# Fitting a minibinder to a LURP-one-related/scramblase family protein

How can a small helical protein cover a surface that is both greasy and charged? This site, on a LURP-one-related/scramblase family protein from Clostridium, mixes loops rich in phenylalanine, valine and leucine with lysines and an arginine. A binder has to bury the nonpolar groups without stranding charges or backbone polar atoms.

Target sequence: MKYFIKEKFFSIKDVFYIKDQYEQDIFKVLSKIISFGNHLRMYDNKNNEVCEIKQSVFRFLPEYNIIMGDTVVANLKSKLSVFTKKLSVSSSFGDYTIDGNVLAHDFTIYKNRRVVCTVSKTFFSLRDYYCVDINEDENPAFILSMVICIDQIYHDKRG

The starting binder has 82 residues: QDLFNNFDNLTPRQQRRARKYLRMMKRYGRRFLRRWARKVRKVANGELSPEELEAFEERLWAKMERQRRRVYREFKRFLASQ

Predicted starting complex, target first:
């Protein structure tokens, strides 16, 4: 299933939408600064909160928790690795590896050595978007939350 | 950790102290990042191997985490004294 996010979705700290290939809004993401940290809430198209992303504020480098049903399901940390192309994420849904160029928004997410998500820049709706192609077996709210966290960690120009 | 995330539940005096510690943590982080950047340049110049850089990164991360825990304990002691 393909999801589309505007290229500059974190330059505006209020709201952005995740669209399908038919330009329909599938998820809404509200972003705020709460207690010195970035805080995002993701809602489905029935306005149910499906995910929460909280920045851990007492850290030397950007770090985020993904929360579903009041439970932390994953923790994403910055790594000091210029020459390492891979990032690992442990979660309640299993262990994921990210491979590719996260700075260029051109990377793949693996679970048990299988591709579960690809992220690439694309031209969509007369604008530049990121296309996030998620395997049907995966929870899209969770995978999209990981992609958002990766972008926040590596593309946050303010922190 | 949750103490900093519950900022609005702190008194104004506690909030001022939390801001001080967060600024201090940011300064420490910049200092550690500069030290790391110097090591990365040495790998680029052939003066350090990628494996040696990885070992340095692990040690640096451990040092950063120890410093974080020390600052956190100081803030907890401050809160307990209120």
């Amino acid at each position: 299933m393909k999801y589309f996010i505007k290229e500059k979705f974190f330059s505006i700290k209020d709201v952005f939408y995740i669209k399908d290939q038919y330009e329909q809004d599938i998820f809404k993401v509200l972003s705020k600064i709460i207690s010195f940290g970035n805080h995002l809430r993701m809602y489905d198209n029935k306005n149910n909160e499906v995910c929460e992303i909280k920045q851990s504020v007492f850290r030397f480098l950007p770090e985020y928790n993904i929360i579903m049903g009041d439970t932390v399901v994953a923790n994403l940390k910055s790594k000091l690795s210029v020459f390492t192309k891979k990032l690992s994420v442990s979660s309640s849904f299993g262990d994921y590896t990210i491979d590719g160029n996260v700075l260029a928004h051109d990377f793949t997410i693996y679970k048990n050595r299988r591709v579960v998500c690809t992220v690439s820049k694309t031209f969509f709706s007369l604008r530049d978007y990121y296309c996030v192609d998620i395997n049907e077996d995966e929870n899209p709210a969770f995978i999209l939350s990981m992609v958002i966290c990766i972008d926040q960690i590596y593309h946050d120009k303010r922190g | 950790q949750d103490l900093f995330n519950n900022f609005d539940n702190l008194t104004p005096r506690q909030q001022r102290r939390a801001r001080k510690y967060l600024r201090m943590m940011k300064r420490y982080g910049r200092r550690f990042l500069r030290r790391w950047a110097r090591k990365v340049r040495k790998v680029a110049n052939g003066e350090l191997s990628p494996e040696e850089l990885e070992a340095f990164e692990e040690r640096l991360w451990a040092k950063m985490e120890r410093q974080r825990r020390r600052v956190y304990r100081e803030f907890k002691r401050f809160l307990a004294s209120q």

Structures and outcomes here are all computed, so every statement about binding is a prediction from a modelled interface. Each variant is compared with the parent, the best design so far. Mutations are always in the binder, and the target's residues are labelled as such.

## Q67→F + R68→E

Both positions lie in helix 2 and have no reliable contacts, since the starting design cannot be placed with confidence. Predicted affinity rises sharply, and this variant becomes the parent.

F67 packs against target F60, while E68 touches target R59 and F60 and hydrogen-bonds to the latter's backbone. Adding a nonpolar surface and removing a positive charge near an arginine could both help.

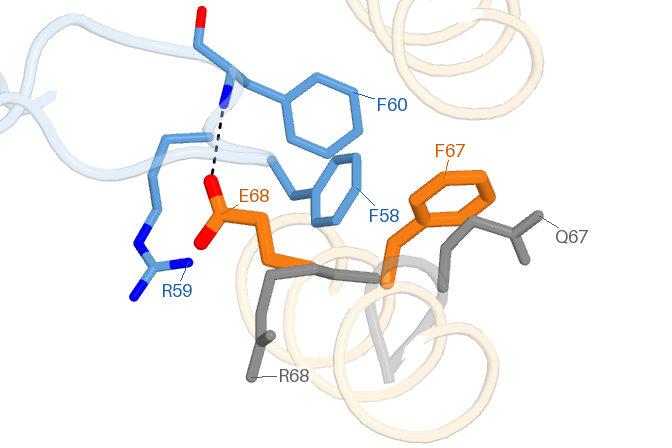
Q67→F + R68→E beside target F58, R59 and F60, with old side chains gray, new ones orange and target residues blue. In every panel, a dashed line is a polar contact in that particular model; some don't hold up in repeat predictions, and the text doesn't count them.

## F4→L + F7→W

In the binder's N-terminal loop, F4 rests on target V57 and F58, and F7 on target S35 and F36. The modelled interaction hardly changes, so the parent stays.

L4 keeps target V57, and W7 covers target I34 and F36. One set of nonpolar contacts seems to substitute for another.

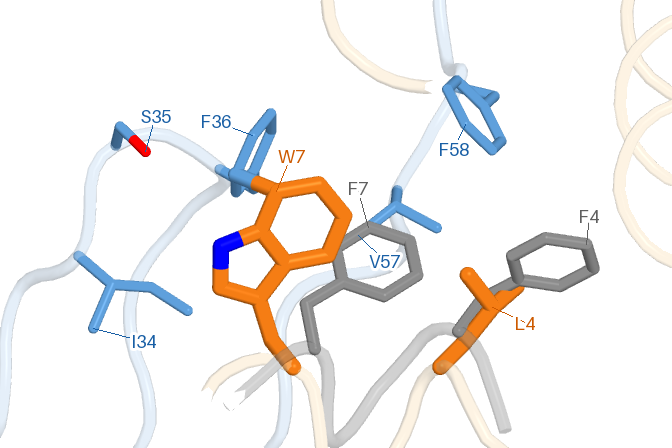
F4→L + F7→W with target I34, S35, F36, V57 and F58.

## V43→Y + F75→Y

V43 in helix 1 grazes target F83, and F75 in helix 2 lies against target F58. Predicted affinity holds level, and neither mutation is kept.

The tyrosines pack on those same partners, and E57 gains a hydrogen bond to target S81. The additions bring no evident benefit.

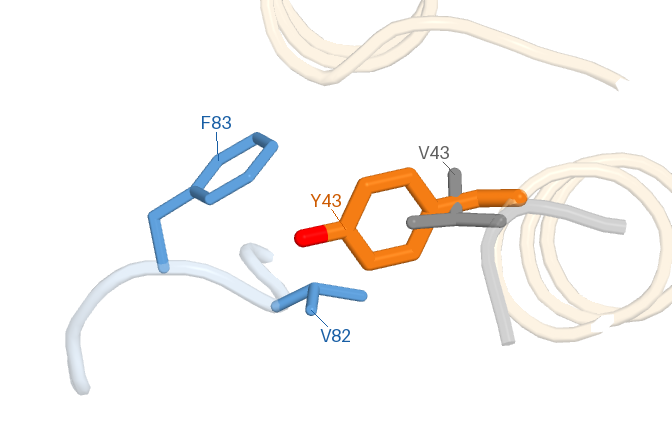
V43→Y near target V82 and F83.

## G29→I + E65→W

G29 in helix 1 just reaches target F60, while E65 in helix 2 forms a salt bridge with target K77. The modelled interaction gets much weaker.

No dependable pose remains to inspect. Crowding at the glycine position or loss of the charge pair could be responsible.

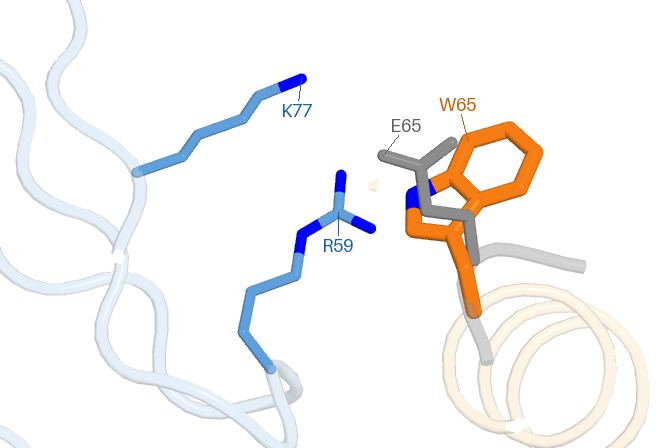
E65→W with target R59 and K77.

## D8→E + W61→A + E68→Q

Loop residue D8 touches target I34, and W61 in helix 2 spans target L61, K77 and K79. E68 contacts target R59 and F60. Predicted affinity stays about the same, leaving the parent in place.

A61 loses contact, but E8 pairs with target K54, and L60 and M64 pick up target L80 and L61, perhaps compensating. Q68 preserves the hydrogen bond to target F60's backbone, which needs no charge.

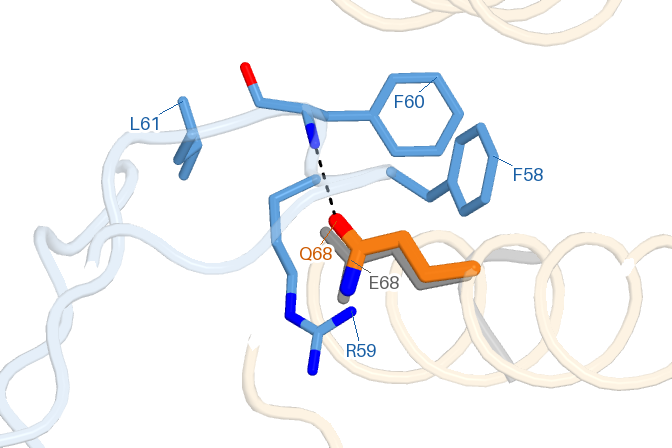
E68→Q beside target F58, R59, F60 and L61.

## D8→E + G29→A

D8 sits on target I34, and G29 at the edge of target F60. Here predicted affinity falls.

E8 bridges to target K32 and A29 packs on target F60, but V40 loses target V82 and W61 loses target K77. Both variants that enlarge G29 fare worse, suggesting that room there is limited, though neither tests it alone.

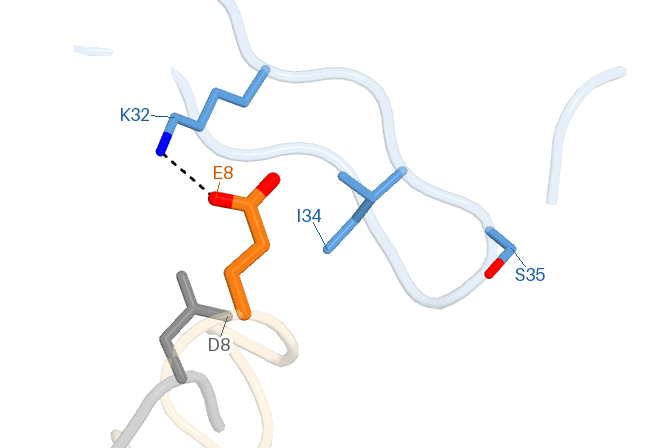
D8→E with target K32, I34 and S35.

## N5→Y + M25→L

N5 in the loop skims target residues 54–57, while M25 in helix 1 reaches across target F58, R59 and F60. The modelled interaction gets weaker.

Y5 makes little contact, and L25 retains only target F58. Y28 and F32 also leave target F60, although L33 gains it. Methionine's flexible, unbranched chain may fit this loop better.

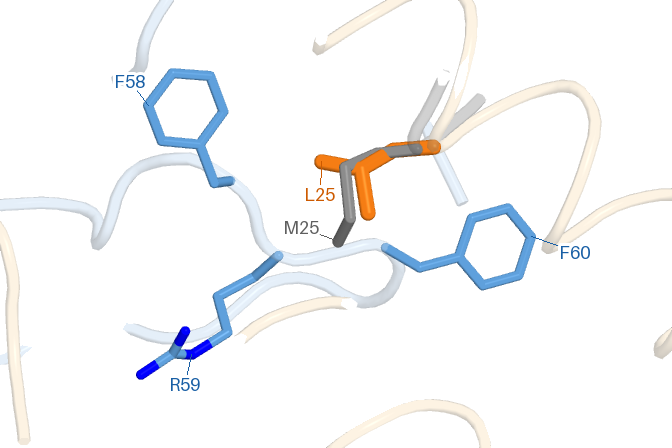
M25→L against target F58, R59 and F60.

## Y21→M + E57→W

Y21 in helix 1 packs on target F58. E57 in helix 2 touches target S81 and hydrogen-bonds to the backbone of target V82. A steep fall in predicted affinity follows.

M21 still reaches target F58, whereas W57 moves onto target L80 without the hydrogen bond, and L53 loses target V82. A bulky ring probably cannot replace that polar anchor.

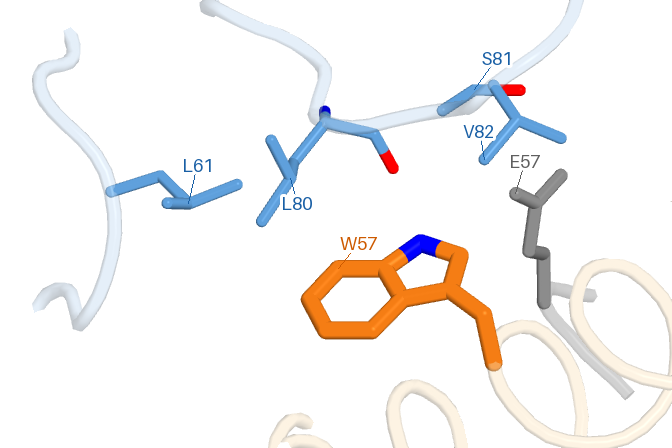
E57→W among target L61, L80, S81 and V82.

## F7→L + L53→S

F7 contacts target S35 and F36, while L53 in helix 2 covers target V82 and F83. The modelled interaction weakens greatly.

L7 finds target F36 and V57, but S53 has no lasting partner. The E57 hydrogen bond and E65 salt bridge vanish too, suggesting that losing leucine's packing loosens helix 2.

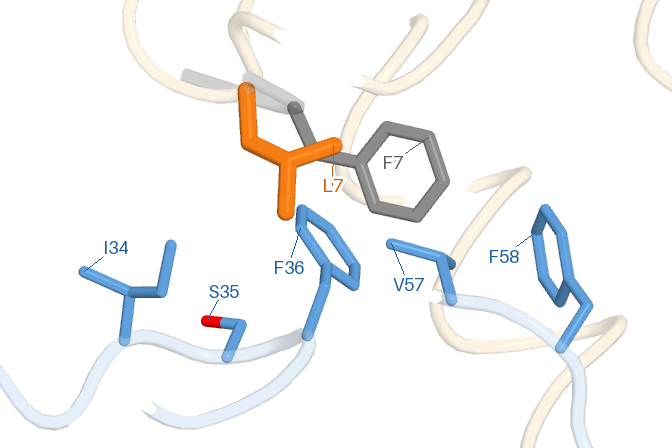
F7→L with target I34, S35, F36, V57 and F58.

## F7→P + W36→L + P50→F

F7 lies on target S35 and F36, W36 in helix 1 on target L80 and V82, and P50 in helix 2 on target F83. Predicted affinity rises, and all three mutations pass into the new parent.

P7 shifts to target I34, while L36 and F50 keep their predecessors' partners. L60 and W61 now reach target L80, and E57 packs on target V82, though some other contacts lapse. The smaller leucine may let helix 2 settle closer, but its contribution is not isolated.

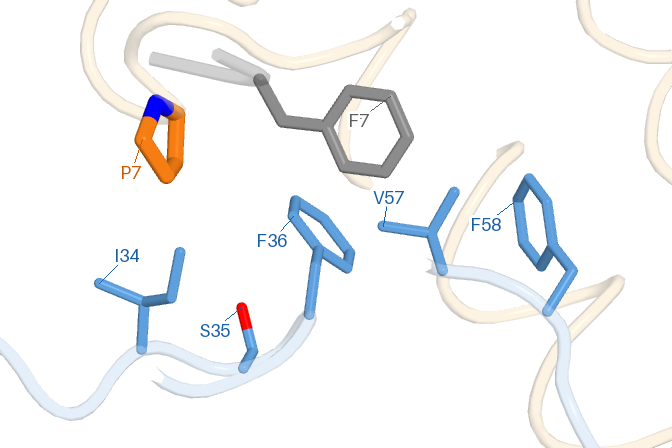
F7→P alongside target I34, S35, F36, V57 and F58.

## M25→I + Y28→E + E57→Q

M25 spans target residues 58–60, nearby Y28 brushes target F60, and E57 holds target S81 and V82. The modelled interaction gets weaker.

I25 keeps the same partners and Q57 keeps the backbone hydrogen bond, but E28 makes no stable contact. F32, L36 and L53 lose target F60, L80 and F83, respectively. Despite gains elsewhere, nonpolar packing may be poorer overall.

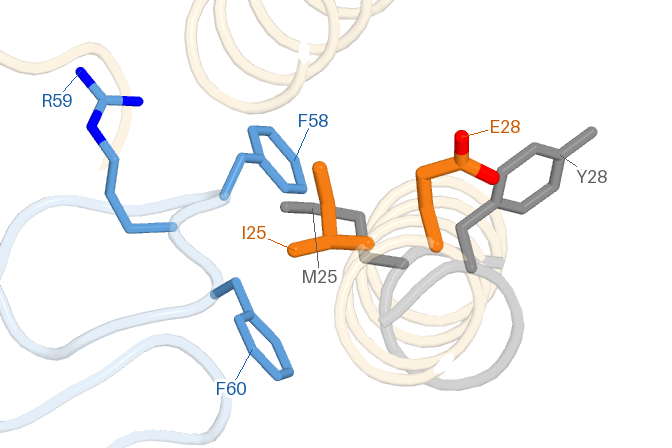
M25→I + Y28→E near target F58, R59 and F60.

## F4→T + N5→L + F50→P

F4 packs on target V57 and F58, N5 grazes target H39 and K54, and F50 meets target F83. Predicted affinity is essentially unchanged, and the parent stands.

T4 touches target K54 while L5 takes over target V57. P50 loses contact without a net penalty, hinting that F50 is not the main source of the earlier gain.

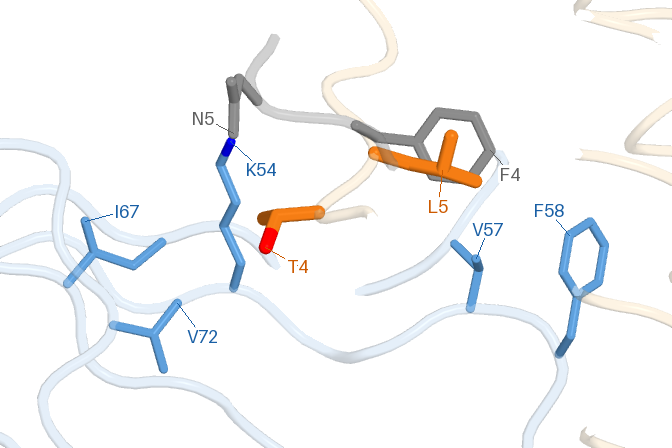
F4→T + N5→L with target K54, V57, F58, I67 and V72, the old binder laid onto the new pose.

## F4→H + K63→E

F4 rests on target V57 and F58, whereas K63 in helix 2 has no consistent partner. The modelled interaction gets stronger, making this variant the parent.

H4 hydrogen-bonds to target R59 and pairs backbone to backbone with target V57. N6 gains hydrogen bonds to the backbones of target I34 and Q55, and P7's backbone bonds to target S35. This network plausibly fixes the loop in place. E63 makes no steady contact, but its charge could help near a lysine-rich surface.

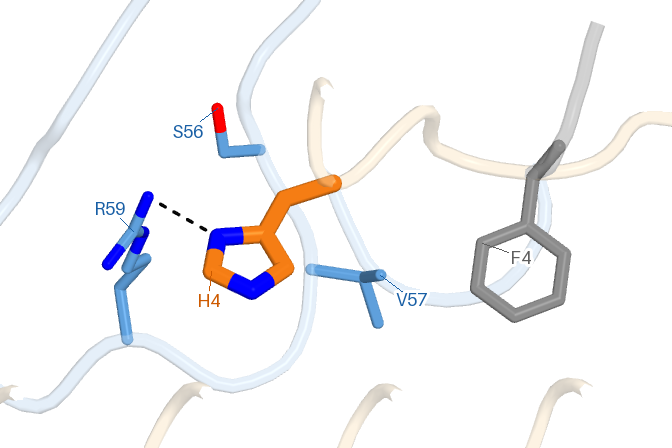
F4→H beside target S56, V57 and R59, the old binder laid onto the new pose.

## E57→Q + E68→S

E57 binds the backbone of target V82. E68 binds that of target F60 and, in this parent, forms a salt bridge with target R59. Predicted affinity drops.

Q57 retains its hydrogen bond, but S68 barely reaches the target, and H4 lets go of target V57 and R59. Glutamine was tolerated at 68 earlier, so serine may simply be too short. Q57, now in two weaker variants, may share the blame.

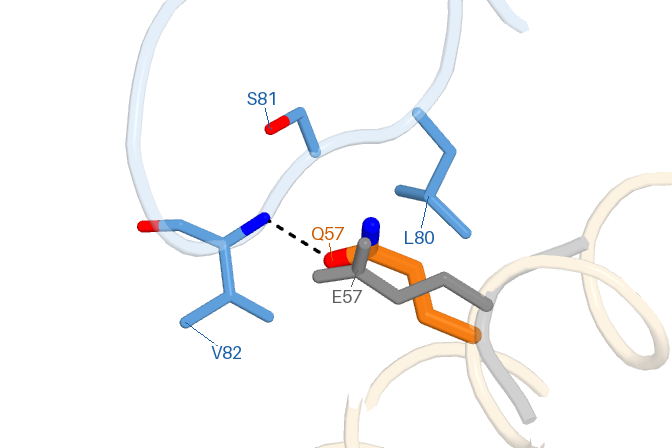
E57→Q with target L80, S81 and V82.

## N6→V + L53→F + F75→Y

N6 hydrogen-bonds to the backbones of target I34 and Q55, L53 packs on target F83, and F75 on target F58. The result is a weaker modelled interaction.

F53 adds target V82, and Y75 keeps its partner. V6 bonds to target K54 through its backbone, but its side chain cannot supply asparagine's hydrogen bonds. H4 and P7 also lose bonds, so a disrupted loop network is a likely cause, even with new bonds from D2 and L3.

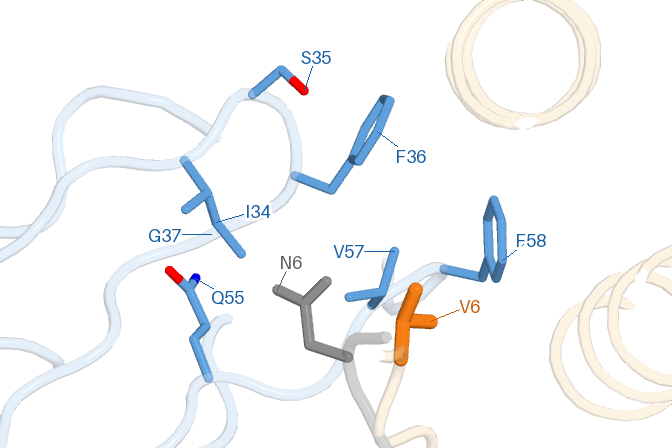
N6→V among target I34, S35, F36, G37, Q55, V57 and F58.

## R19→S + E54→L + F67→V

R19 in helix 1 touches target F36. In helix 2, E54 has no regular partner and F67 packs on target F60. Predicted affinity barely moves, and the parent is retained.

S19 and L54 lack stable contacts, while V67 still meets target F60, so a ring seems optional there. New backbone bonds from D2 and L3 may offset losses that include the E65 salt bridge.

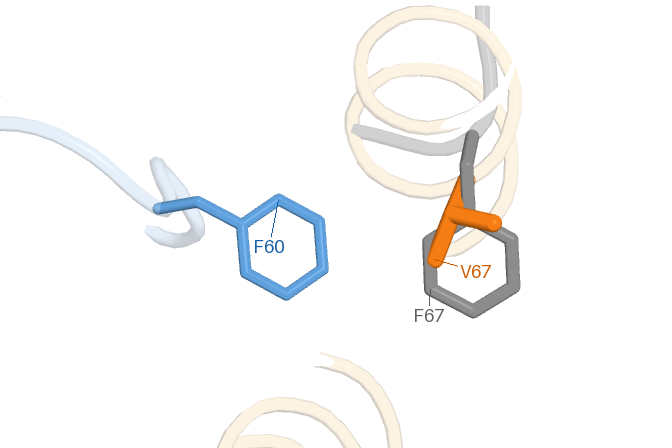
F67→V next to target F60.

## H4→R + D8→F

H4 hydrogen-bonds to target V57 and R59, and D8 now forms a salt bridge with target K54. The modelled interaction gets far weaker.

The pose shifts, leaving R4 out of contact and F8 just brushing target V57. N6 and P7 lose their hydrogen bonds. Adding a positive charge and removing a negative one probably suits this basic patch poorly.

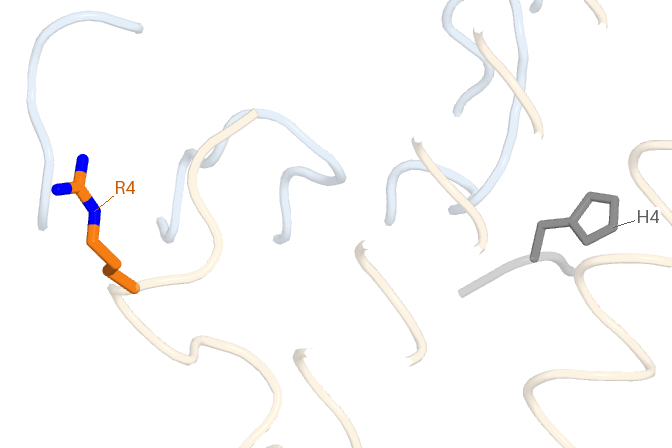
H4→R, the old binder laid onto the new pose, with no target residue close enough to be drawn.

## H4→D + L22→R + E57→F

H4 engages target V57 and R59, L22 in helix 1 packs on target F36 and F58, and E57 anchors to target V82. Predicted affinity falls sharply.

The binder shifts. D4 bonds to target V57's backbone but misses target R59, and the N6 and P7 bonds disappear. R22 keeps target F36 but loses F58, while F57 trades its hydrogen bond for packing on target K79, L80 and F83. With three regions disturbed, the cause is probably shared.

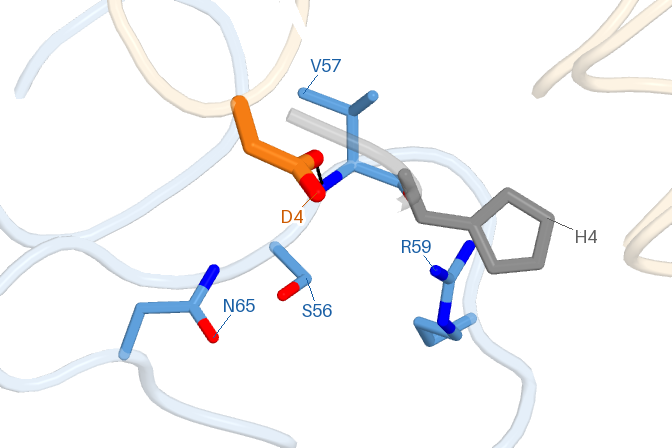
H4→D with target S56, V57, R59 and N65, the old binder laid onto the new pose.

## What the predictions favor

The best design carries F4→H + F7→P + W36→L + P50→F + K63→E + Q67→F + R68→E. Its modelled interaction is much stronger than the starting design's, and its interface is predicted with confidence.

Final sequence: QDLHNNPDNLTPRQQRRARKYLRMMKRYGRRFLRRLARKVRKVANGELSFEELEAFEERLWAEMERFERRVYREFKRFLASQ

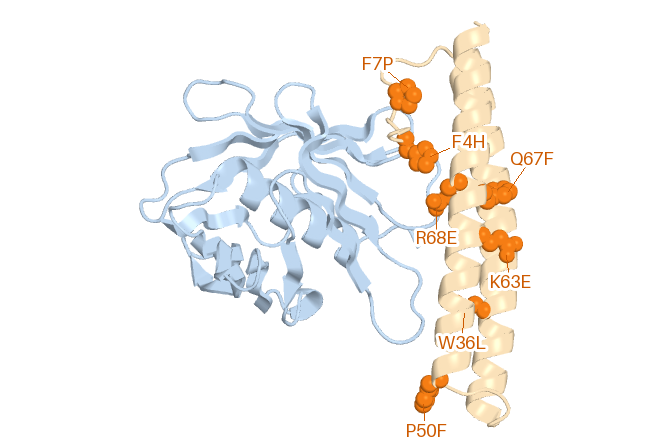
The final complex, with the target pale blue, the binder pale orange and side chains that differ from the start as orange spheres.

The predictions favor nonpolar cover for the target's exposed loops. Binder Y21, L22, M25, F32, M64, F67, V71, Y72 and F75 surround target F58 and F60, with A18 and L22 also meeting target F36. Binder L36, V40, L53, L60 and W61 cover target L80, V82 and F83. Methionine at 25 and leucine at 53 look worth keeping, while aromatic rings at 50 and 67 appear dispensable.

Around these patches, the models prefer well-placed polar groups. Binder H4 and N6 secure the N-terminal loop, E57 holds the backbone of target V82, and a long polar side chain at 68 reaches that of target F60. Acidic D8, E65 and E68 complement target K54, K77 and R59.

Because mutations come in groups, the cautions are inferences. The predictions argue against enlarging G29, placing a charge at 4 or 22, putting an aromatic ring at 57, or swapping N6 for a hydrophobe. Added bulk is a poor trade when it costs a hydrogen bond to the target's backbone.